User: The target is a GAD-like domain protein from Enterobacterales.

Target sequence: MRDEYFKCLIDDLGEATQYKVVPTDAIEKWLGKLPDQLLYYWKTEGWNSYKDGLFSIVNPDDYEDIVDMWLEDTPFESMDSYHVIARNDFGKLYLCGQETGRNISISCVSNTIIYDKKEFYKKDKKRLDLDIAAFFANKSVKSLDLKGSGKTGIFSRAVKKHGPLNTDEIFGFEPAIVLGGEIKLENVKKLNMHIHLDILRQLSEPDIYGF

Starting antibody Fv, numbered sequentially along each chain: VH: QVQLQESGPGLVAPSQSLSITCTVSGFSLTNYFINWVRQPPGKGLEWLGMIKTDSRIRYNSALKSRLSISKDNSKSQVFLKMNSLHTDDTARYYCARPQPGLGDYWGQGTTVTVSS VL: DIVLTQSPASLSASVGETVTITCRASGNLLFGFAWYQQKQGKSPQLLVYYADDREDGVPSRFSGSGSGTQYSLKINSLQPDDFGSYYCQHLYSRSTFGGGTKLEIK

A model of the two together, with the target as the first chain:
């Protein structure tokens, strides 16, 4: 039933800790706009959260205003239509372009946009589908978790202290990292996603890194 | 085959409005952005605005109060409206799909002359 | 808004010469920068995007370079077909074009 790529996600993160069924009308809405492989995972798995919110497969509709806000005044805004397909606990947003696939991510808490310039071209169906499968196969606790001053991951301690994340919540720092806040558990808050990501975008222009 | 074609009024009086229709074929407006660009006779290119796949719009800041861009995805049409025309709005008006890495496509343009 | 100052406004050159057109931005740009060619009576055509990537079908004698506030288009070994107007553009939310450079045969 699961393909070998999604099995890798489950081997690394475990079974979903929160399940959400994707409505048929959401699948119909996104047909022809997002890769068929992603819509297949929506049908067979759902908009699920893994490891108590460390990684979540999300409804892109919940992030459209955030994408618009964070890509404004960047070159990415004119390149493709980008949609958030997944996120982590600290507001890293994994984007998928309708025509060019996965080539940028936004780390809102760290005020960064990460891109892969070599991936900025029109892709066919086979390539878009493989990129989605590979994306999910490559998720690990190490790559997802934010580390504090002692180089120890913060997520499990944040969940223990503040509880797991709901759909419209992220972990963030007060004071914000862009304002000099330190990455440590004492500064971690559970925040409303839309409000906090809007505030962060208004505080500074994103730092942009190419690979 | 990707094509864009502008259709406009030709001659318009000052203080009136212009409306230009861009009709596209060979692609869907739900997958690509459309840009509007104008060029006065003998002068350079001026970007007017862009409409995204979800109908969010960006306008040239200097012209924003006079511009309106909209589209009808089912008719494959994008609309430019400009109010309160001046004679220096005389230009060739283009619609274009110049998304880097996705192909560079421009219409032929349509000339609008604003004359009293 | 970021303003692009393009120079020179006009340039005369002979076939076989190498020319450079420059564009200065009023603020730092990343790679969101493009160059267009427009021949008399025709629509503009993209030459270079992302500062230094050539569009498909553009000859290798065209090259873009630059970063930050300074960008250049270099045309090696001019051909008769290269004469016309050239425009720089930044690709940010509210895009602007440079004033243009008219490249004429000497």
């Amino acid at each position: 039933m699961r393909d070998e790529y999604f099995k890798c996600l489950i081997d690394d993160l475990g079974e979903a800790t929160q399940y959400k069924v994707v409505p048929t009308d959401a699948i119909e809405k996104w047909l022809g706009k997002l890769p068929d492989q992603l819509l297949y995972y929506w049908k067979t798995e759902g908009w699920n959260s893994y490891k108590d919110g460390l990684f979540s497969i999300v409804n892109p509709d919940d992030y459209e205003d955030i994408v618009d806000m964070w890509l404004e005044d960047t070159p990415f805004e004119s390149m493709d239509s980008y949609h958030v397909i997944a996120r982590n606990d600290f507001g890293k947003l994994y984007l998928c372009g309708q025509e060019t696939g996965r080539n940028i991510s936004i780390s809102c808490v760290s005020n960064t946009i990460i891109y892969d310039k070599k991936e900025f071209y029109k892709k066919d169906k086979k390539r878009l589908d493989l990129d989605i499968a590979a994306f999910f196969a490559n998720k690990s606790v190490k790559s997802l978790d934010l580390k504090g001053s002692g180089k120890t991951g913060i997520f499990s301690r944040a969940v223990k202290k503040h509880g797991p994340l709901n759909t419209d919540e992220i972990f963030g720092f007060e004071p914000a990292i862009v304002l000099g806040g330190e990455i440590k558990l004492e500064n971690v808050k559970k925040l409303n996603m839309h409000i906090h990501l809007d505030i962060l975008r208004q505080l500074s222009e994103p730092d942009i890194y190419g690979f | 085959q990707v094509q864009l074609q502008e259709s406009g009024p030709g001659l318009v009086a000052p203080s009136q409005s212009l409306s230009i229709t861009c009709t596209v074929s060979g692609f869907s407006l739900t997958n690509y952005f459309i840009n509007w660009v104008r060029q006065p006779p003998g002068k350079g290119l001026e970007w007017l605005g862009m409409i995204k796949t979800d109908s969010r719009i960006r306008y040239n800041s200097a012209l924003k109060s006079r511009l309106s861009i909209s589209k009808d995805n089912s008719k494959s049409q994008v609309f430019l409206k400009m109010n309160s025309l001046h004679t220096d709005d005389t230009a060739r008006y283009y619609c274009a799909r110049p998304q880097p890495g996705l192909g560079d496509y421009w219409g032929q343009g349509t000339t609008v002359t604003v004359s009293s | 808004d970021i303003v692009l100052t393009q120079s020179p406004a006009s340039l005369s050159a002979s076939v076989g010469e190498t020319v450079t057109i420059t564009c200065r931005a009023s603020g730092n740009l990343l790679f969101g920068f493009a160059w267009y060619q427009q021949k008399q009576g025709k629509s503009p055509q993209l030459l270079v995007y992302y500062a230094d990537d050539r569009e498909d079908g553009v000859p290798s004698r065209f090259s873009g370079s630059g970063s930050g506030t300074q960008y250049s288009l270099k045309i090696n070994s001019l051909q008769p077909d290269d004469f016309g107007s050239y425009y720089c553009q930044h690709l940010y939310s509210r895009s602007t074009f440079g004033g243009g450079t008219k490249l004429e045969i000497k």

All structures and changes in binding here come from computation, not measurement.

In round 1, is the variant with light-chain L30V, F31H and Y92F worse at binding than the starting design?

Model: Yes, it is predicted to be far worse. Light-chain Leu30, Phe31 and Tyr92 surround target Pro75, with Phe31 also against target Phe76, Met79, Tyr115 and Phe120. The variant has no reliable placement. A polar histidine may suit this hydrophobic patch poorly, though no substitution is tested alone.

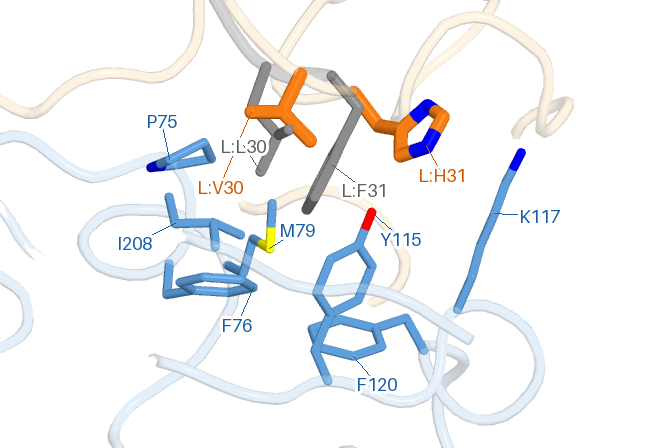
Light-chain F31H and L30V, old side chains gray and new ones orange, with target Pro75, Phe76, Tyr115 and Ile208 in blue. These views use one predicted model apiece and draw its polar contacts as dashes; some don't hold up in repeat predictions, and the text doesn't count them.

User: Do heavy-chain K52F and light-chain D52W and R94G give a better binder in round 2?

Model: No, it is predicted to be much worse. Heavy-chain Lys52 forms salt bridges with target Asp68 and Glu77, light-chain Asp52 with target Lys117, and light-chain Arg94 with target Glu72 and Asp73. The new contacts are uncertain, but neutral replacements cannot keep these charge pairs.

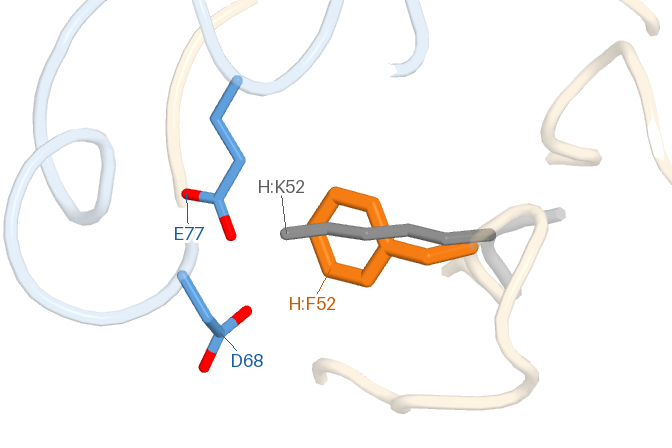
Heavy-chain K52F, overlaid on the earlier pose, with target Asp68 and Glu77.

User: Say whether round 3, heavy-chain T30A with light-chain Y50R and R94V, hurts or helps.

Model: It hurts predicted binding greatly, leaving no trustworthy pose. Heavy-chain Thr30 bonds to target Gln98 through its backbone, as alanine also could. Likelier causes are losing the charge of light-chain Arg94 and putting a positive charge where light-chain Tyr50 lies against target Met79, Lys117 and Phe120.

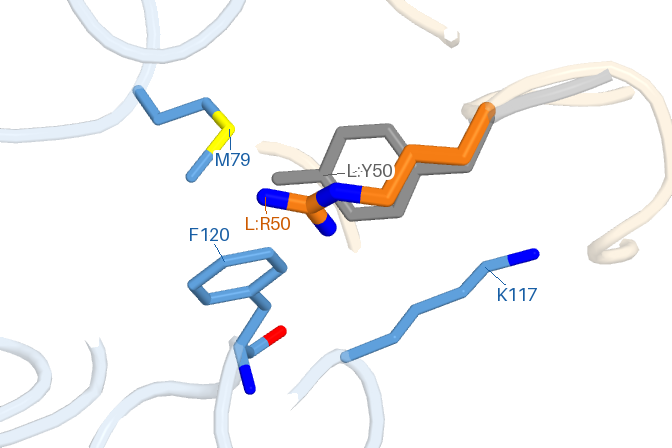
Light-chain Y50R, overlaid on the earlier pose, with target Met79, Lys117 and Phe120.

User: Is round 4, heavy-chain Y32T with light-chain D52E and S93W, worse than the best design so far?

Model: Yes, computed binding is far worse, and the pose is unresolved. Light-chain Ser93 hydrogen-bonds to target Glu77 and the Asp73 backbone, where tryptophan may not fit. Heavy-chain Tyr32 gives up a ring that meets target Glu99 and Lys122, while light-chain Glu52 keeps its charge on a longer side chain.

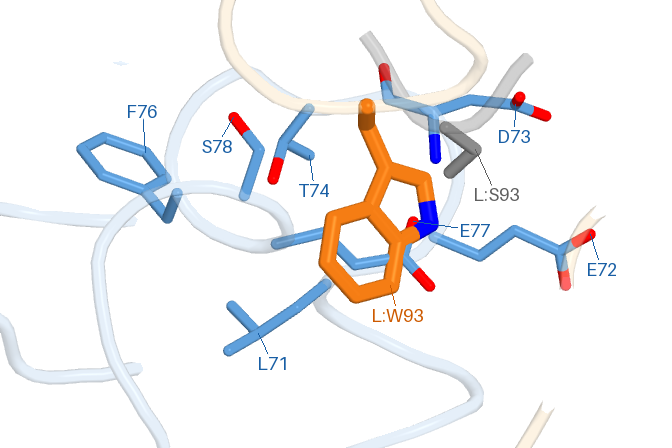
Light-chain S93W, overlaid on the earlier pose, with target Asp73, Thr74 and Glu77.

User: Is round 5, heavy-chain T53Y with light-chain F31V, predicted to bind better?

Model: No, it is predicted to be far worse. Without a dependable pose, I can only infer that tyrosine crowds the spot where heavy-chain Thr53 hydrogen-bonds to target Ser81, or that valine covers too little of the hydrophobic patch under light-chain Phe31.

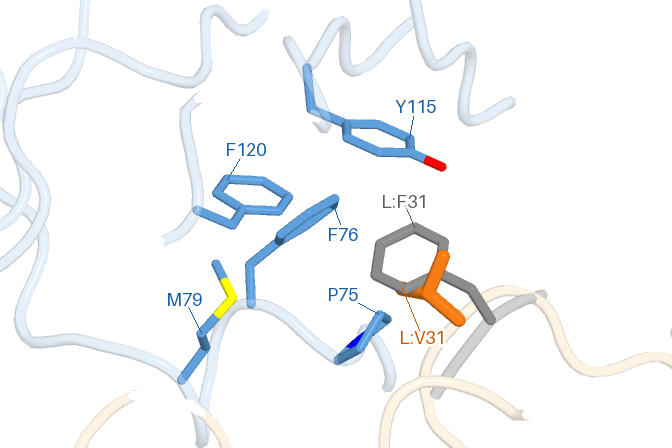
Light-chain F31V with target Pro75, Phe76, Met79, Tyr115 and Phe120.

User: Do heavy-chain F33N, T53S and P98L hurt or help in round 6?

Model: They help predicted binding, and all are carried forward. Heavy-chain Phe33 rests against target Ser78, Asp80 and Ser81, whereas asparagine hydrogen-bonds to the target Glu77 backbone. Heavy-chain Ser53 keeps the bond to target Ser81, and heavy-chain Leu98 grazes target Ser78, where proline has no steady contact. Nearby, heavy-chain Asn31 switches from target Glu99 to Gln98. A polar side chain may suit this polar stretch better than a ring, but the credit cannot be divided.

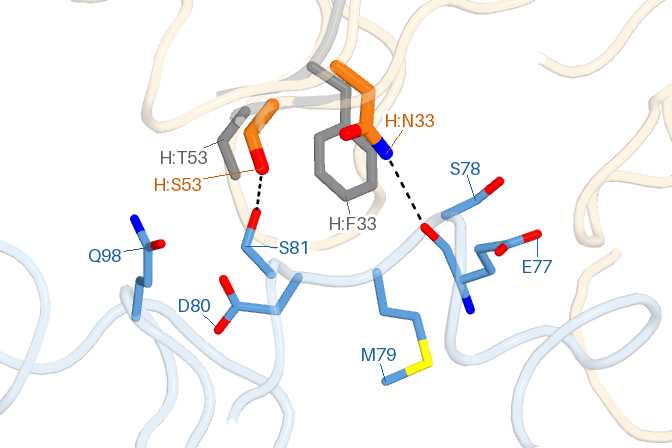
Heavy-chain F33N and T53S with target Glu77, Ser78, Asp80 and Ser81.

User: Is round 7, heavy-chain Y32M with light-chain L91P, worse than the best design so far?

Model: Yes, it is expected to bind far worse. Heavy-chain Tyr32 hydrogen-bonds to target Glu99 and Lys122, while methionine makes no lasting contact. Light-chain Pro91 replaces leucine's packing against target Ser78 with a backbone bond, and light-chain Tyr92 loses its contacts with target Asp73 and Ser78. Either substitution could be responsible.

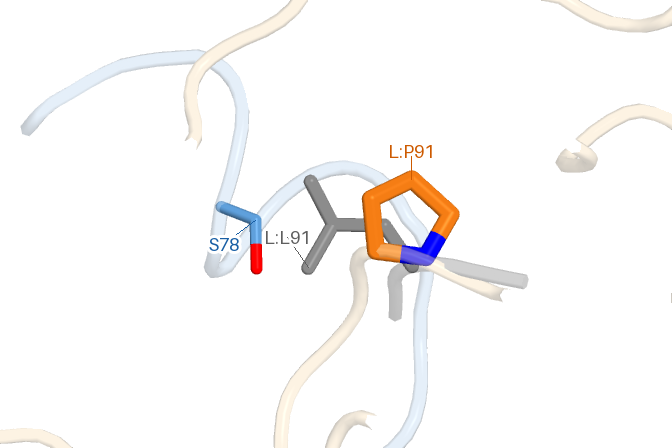
Light-chain L91P with target Ser78.

User: Do heavy-chain K52R and light-chain Y50N and S93D give a better binder in round 8?

Model: No, the prediction is much worse, with no settled pose. Replacing light-chain Ser93 with aspartate may repel target Asp73 and Glu77, and replacing light-chain Tyr50 takes a ring away from target Met79 and Phe120. Heavy-chain Arg52 stays positive but is bulkier than lysine.

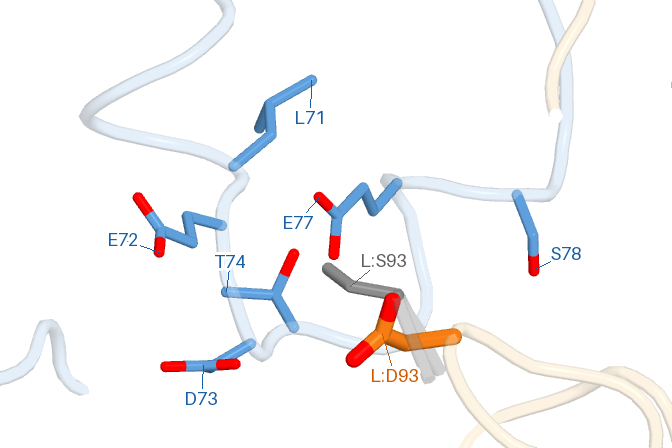
Light-chain S93D with target Glu72, Asp73, Thr74 and Glu77.

User: Say whether heavy-chain Y32E, R56Y and G101V hurt or help in round 9.

Model: They hurt modelled binding severely, and the antibody sits differently. Heavy-chain Arg56 pairs with target Asp65 and Asp68, but tyrosine meets target Asp12 and Ser140 instead. Heavy-chain Glu32 only brushes target Lys118, as heavy-chain Val101 does target Tyr121 and Arg127. A more negative binder probably matches the original acidic site less well.

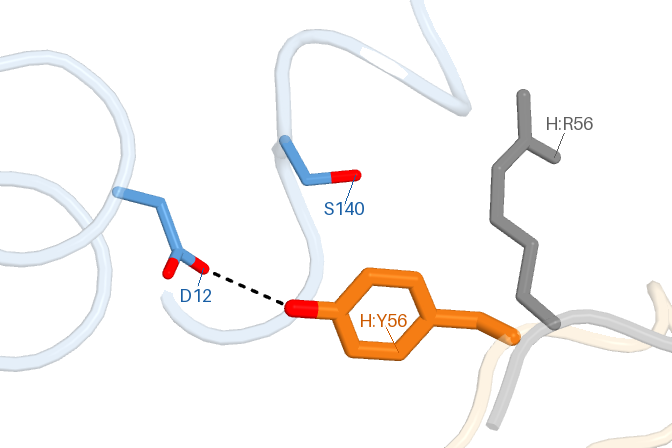
Heavy-chain R56Y, with the old binder overlaid on the new pose, beside target Asp12 and Ser140.

User: Is round 10, heavy-chain Y32R and R58N with light-chain Y92K, worse at binding?

Model: Yes, it is predicted to be far worse and cannot be placed reliably. Asparagine cannot keep the salt bridges from heavy-chain Arg58 to target Asp68, Glu72 and Glu77. The rings of heavy-chain Tyr32, on target Glu99, and light-chain Tyr92, along target Asp73 to Pro75, also go. Adding positive charge at those positions does not appear to compensate.

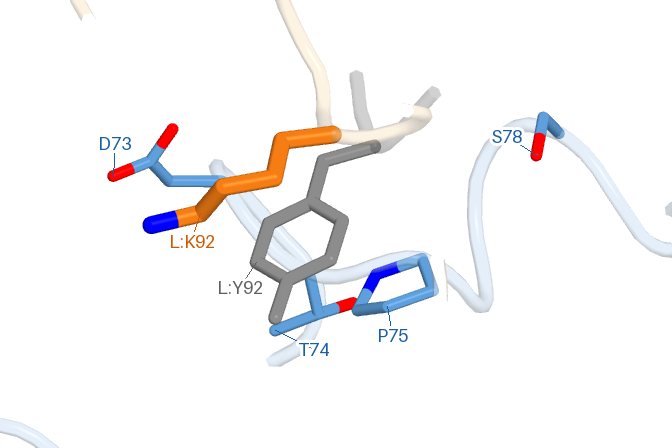
Light-chain Y92K with target Asp73, Thr74, Pro75 and Ser78.

User: Is round 11, heavy-chain G101A with light-chain L30G, the better binder?

Model: Yes, it is predicted better, and both substitutions are kept. Heavy-chain Ala101 extends glycine's faint contact with target Lys122 to Phe120 and Tyr121. Light-chain Gly30 gives up leucine's contacts with target Pro75 and Ile208, so these seem dispensable. Heavy-chain Met50 and Gln99 also settle against target Glu77 and Ser78, respectively. The contacts reveal no single cause.

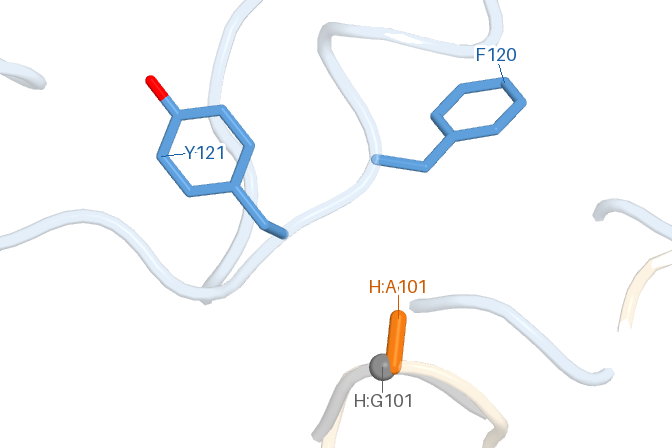
Heavy-chain G101A with target Phe120 and Tyr121.

User: Do heavy-chain T30K and light-chain S93A hurt or help in round 12?

Model: They hurt predicted binding greatly. Light-chain Ala93 lies against target Glu77 but lacks serine's hydrogen bonds to it and to the target Asp73 backbone. That suggests the hydroxyl matters, although heavy-chain Lys30, which like threonine only skims target Lys33, may add repulsion.

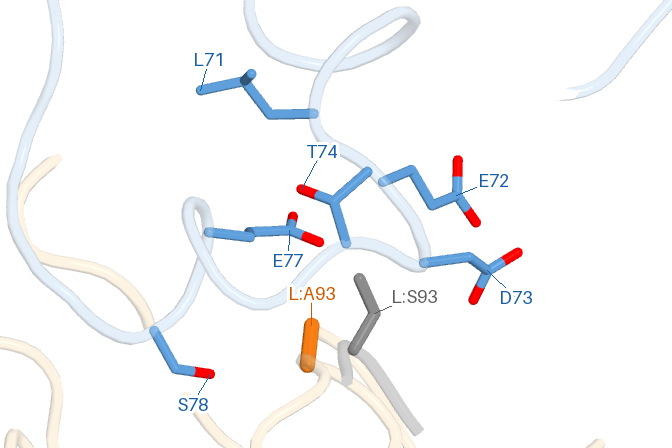
Light-chain S93A with target Glu72, Asp73 and Glu77.

User: Is round 13, heavy-chain R56K and L102G, worse than the best design so far?

Model: Yes, computed binding is far worse, with no convincing pose. Lysine keeps the charge of heavy-chain Arg56 but may not span target Asp65 and Asp68 as well. Glycine removes the side chain that heavy-chain Leu102 sets against target Glu99 and Lys122, and may loosen the loop.

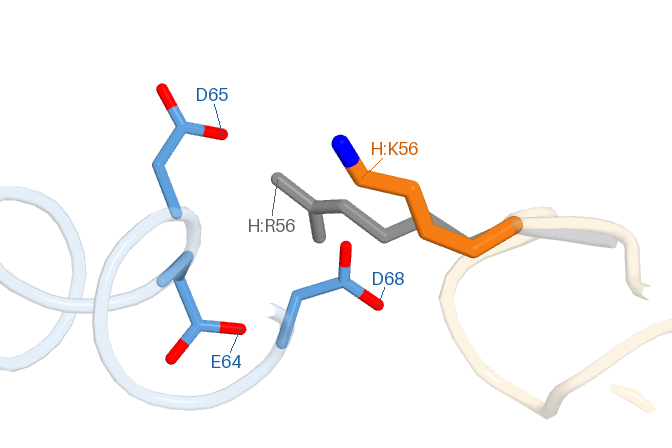
Heavy-chain R56K, overlaid on the earlier pose, with target Glu64, Asp65 and Asp68.

User: Do heavy-chain I34V, A101I and D104N give a better binder in round 14?

Model: Yes, it is predicted better, and all carry forward. Heavy-chain Ile101 nestles against target Phe120, Tyr121 and Lys122, which alanine scarcely reaches. Heavy-chain positions 34 and 104 have no steady target contact before or after. Fuller hydrophobic packing is a plausible reason, though those substitutions could contribute indirectly.

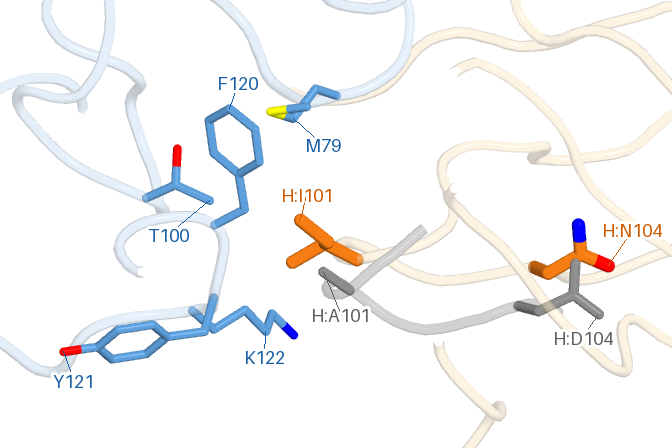
Heavy-chain A101I and D104N with target Phe120, Tyr121 and Lys122.

User: Say whether round 15, heavy-chain R58K with light-chain D53P and R94Y, hurts or helps.

Model: It hurts predicted binding by a wide margin. Heavy-chain Lys58 pairs with target Glu72 instead of arginine's partners, Asp68 and Glu77. Light-chain Pro53 loses aspartate's salt bridge to target Lys117. Light-chain Tyr94 merely leans on target Asp73, whereas arginine pairs with it and Glu72. The thinner charge network probably explains the drop.

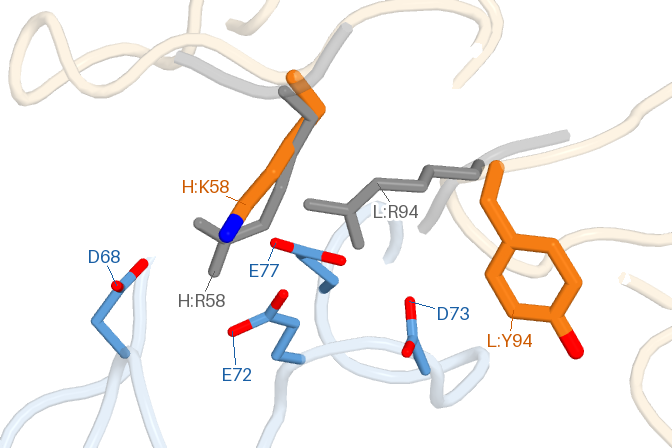
Heavy-chain R58K and light-chain R94Y with target Asp68, Glu72, Asp73 and Glu77.

User: Is round 16, heavy-chain L98Y with light-chain F31I and L91F, worse at binding?

Model: Yes, it is expected to be far worse. Light-chain Ile31 keeps most of phenylalanine's partners but misses target Phe76. Heavy-chain Tyr98 loses leucine's slight contact with target Ser78, while light-chain Phe91 gains a backbone bond there. Heavy-chain Tyr32 and Gln99 also lose hydrogen bonds to the target, so the cost may be spread across the interface.

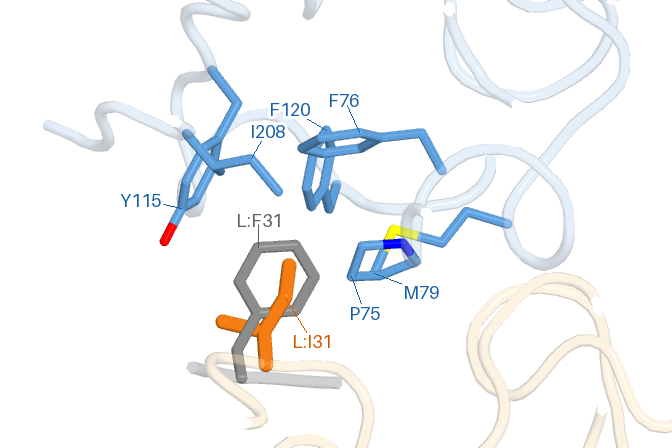
Light-chain F31I with target Pro75, Phe76, Met79, Tyr115 and Phe120.

User: Which design is best overall?

Model: The round 14 design, predicted to bind far better than the start. It carries heavy-chain F33N, I34V, T53S, P98L, G101I and D104N, plus light-chain L30G.

Its sequence: VH: QVQLQESGPGLVAPSQSLSITCTVSGFSLTNYNVNWVRQPPGKGLEWLGMIKSDSRIRYNSALKSRLSISKDNSKSQVFLKMNSLHTDDTARYYCARLQPILGNYWGQGTTVTVSS VL: DIVLTQSPASLSASVGETVTITCRASGNLGFGFAWYQQKQGKSPQLLVYYADDREDGVPSRFSGSGSGTQYSLKINSLQPDDFGSYYCQHLYSRSTFGGGTKLEIK

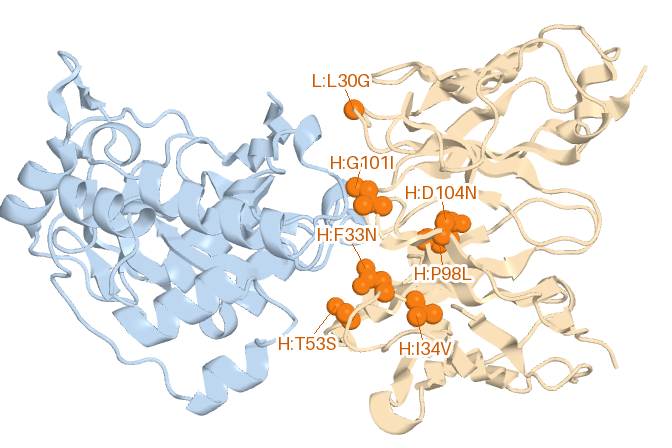
The final complex, target pale blue and binder pale orange, with side chains that differ from the start as orange spheres.

User: What does this target want from a binder?

Model: The predictions favor well-placed positive charges facing the target's acidic Asp65, Asp68, Glu72, Asp73 and Glu77, supplied by heavy-chain Lys52, Arg56 and Arg58 and light-chain Arg94. Target Lys117 takes the opposite charge from light-chain Asp52 and Asp53. Small hydrogen-bonding side chains suit target Glu77 and Ser81, as with light-chain Ser93 and heavy-chain Asn33 and Ser53.

They also favor the rings of light-chain Phe31, Tyr50 and Tyr92 around target Pro75, Phe76 and Met79, and heavy-chain Tyr32 at target Glu99. Aliphatic bulk completes the interface, with heavy-chain Ile101 on target Phe120 and Tyr121, and heavy-chain Leu102 beside it.

They disfavor variants that remove those rings or charges, swap those arginines for lysine, or make light-chain Ser93 bulky, acidic or nonpolar. Because the substitutions come in groups, each preference at a single position remains an inference.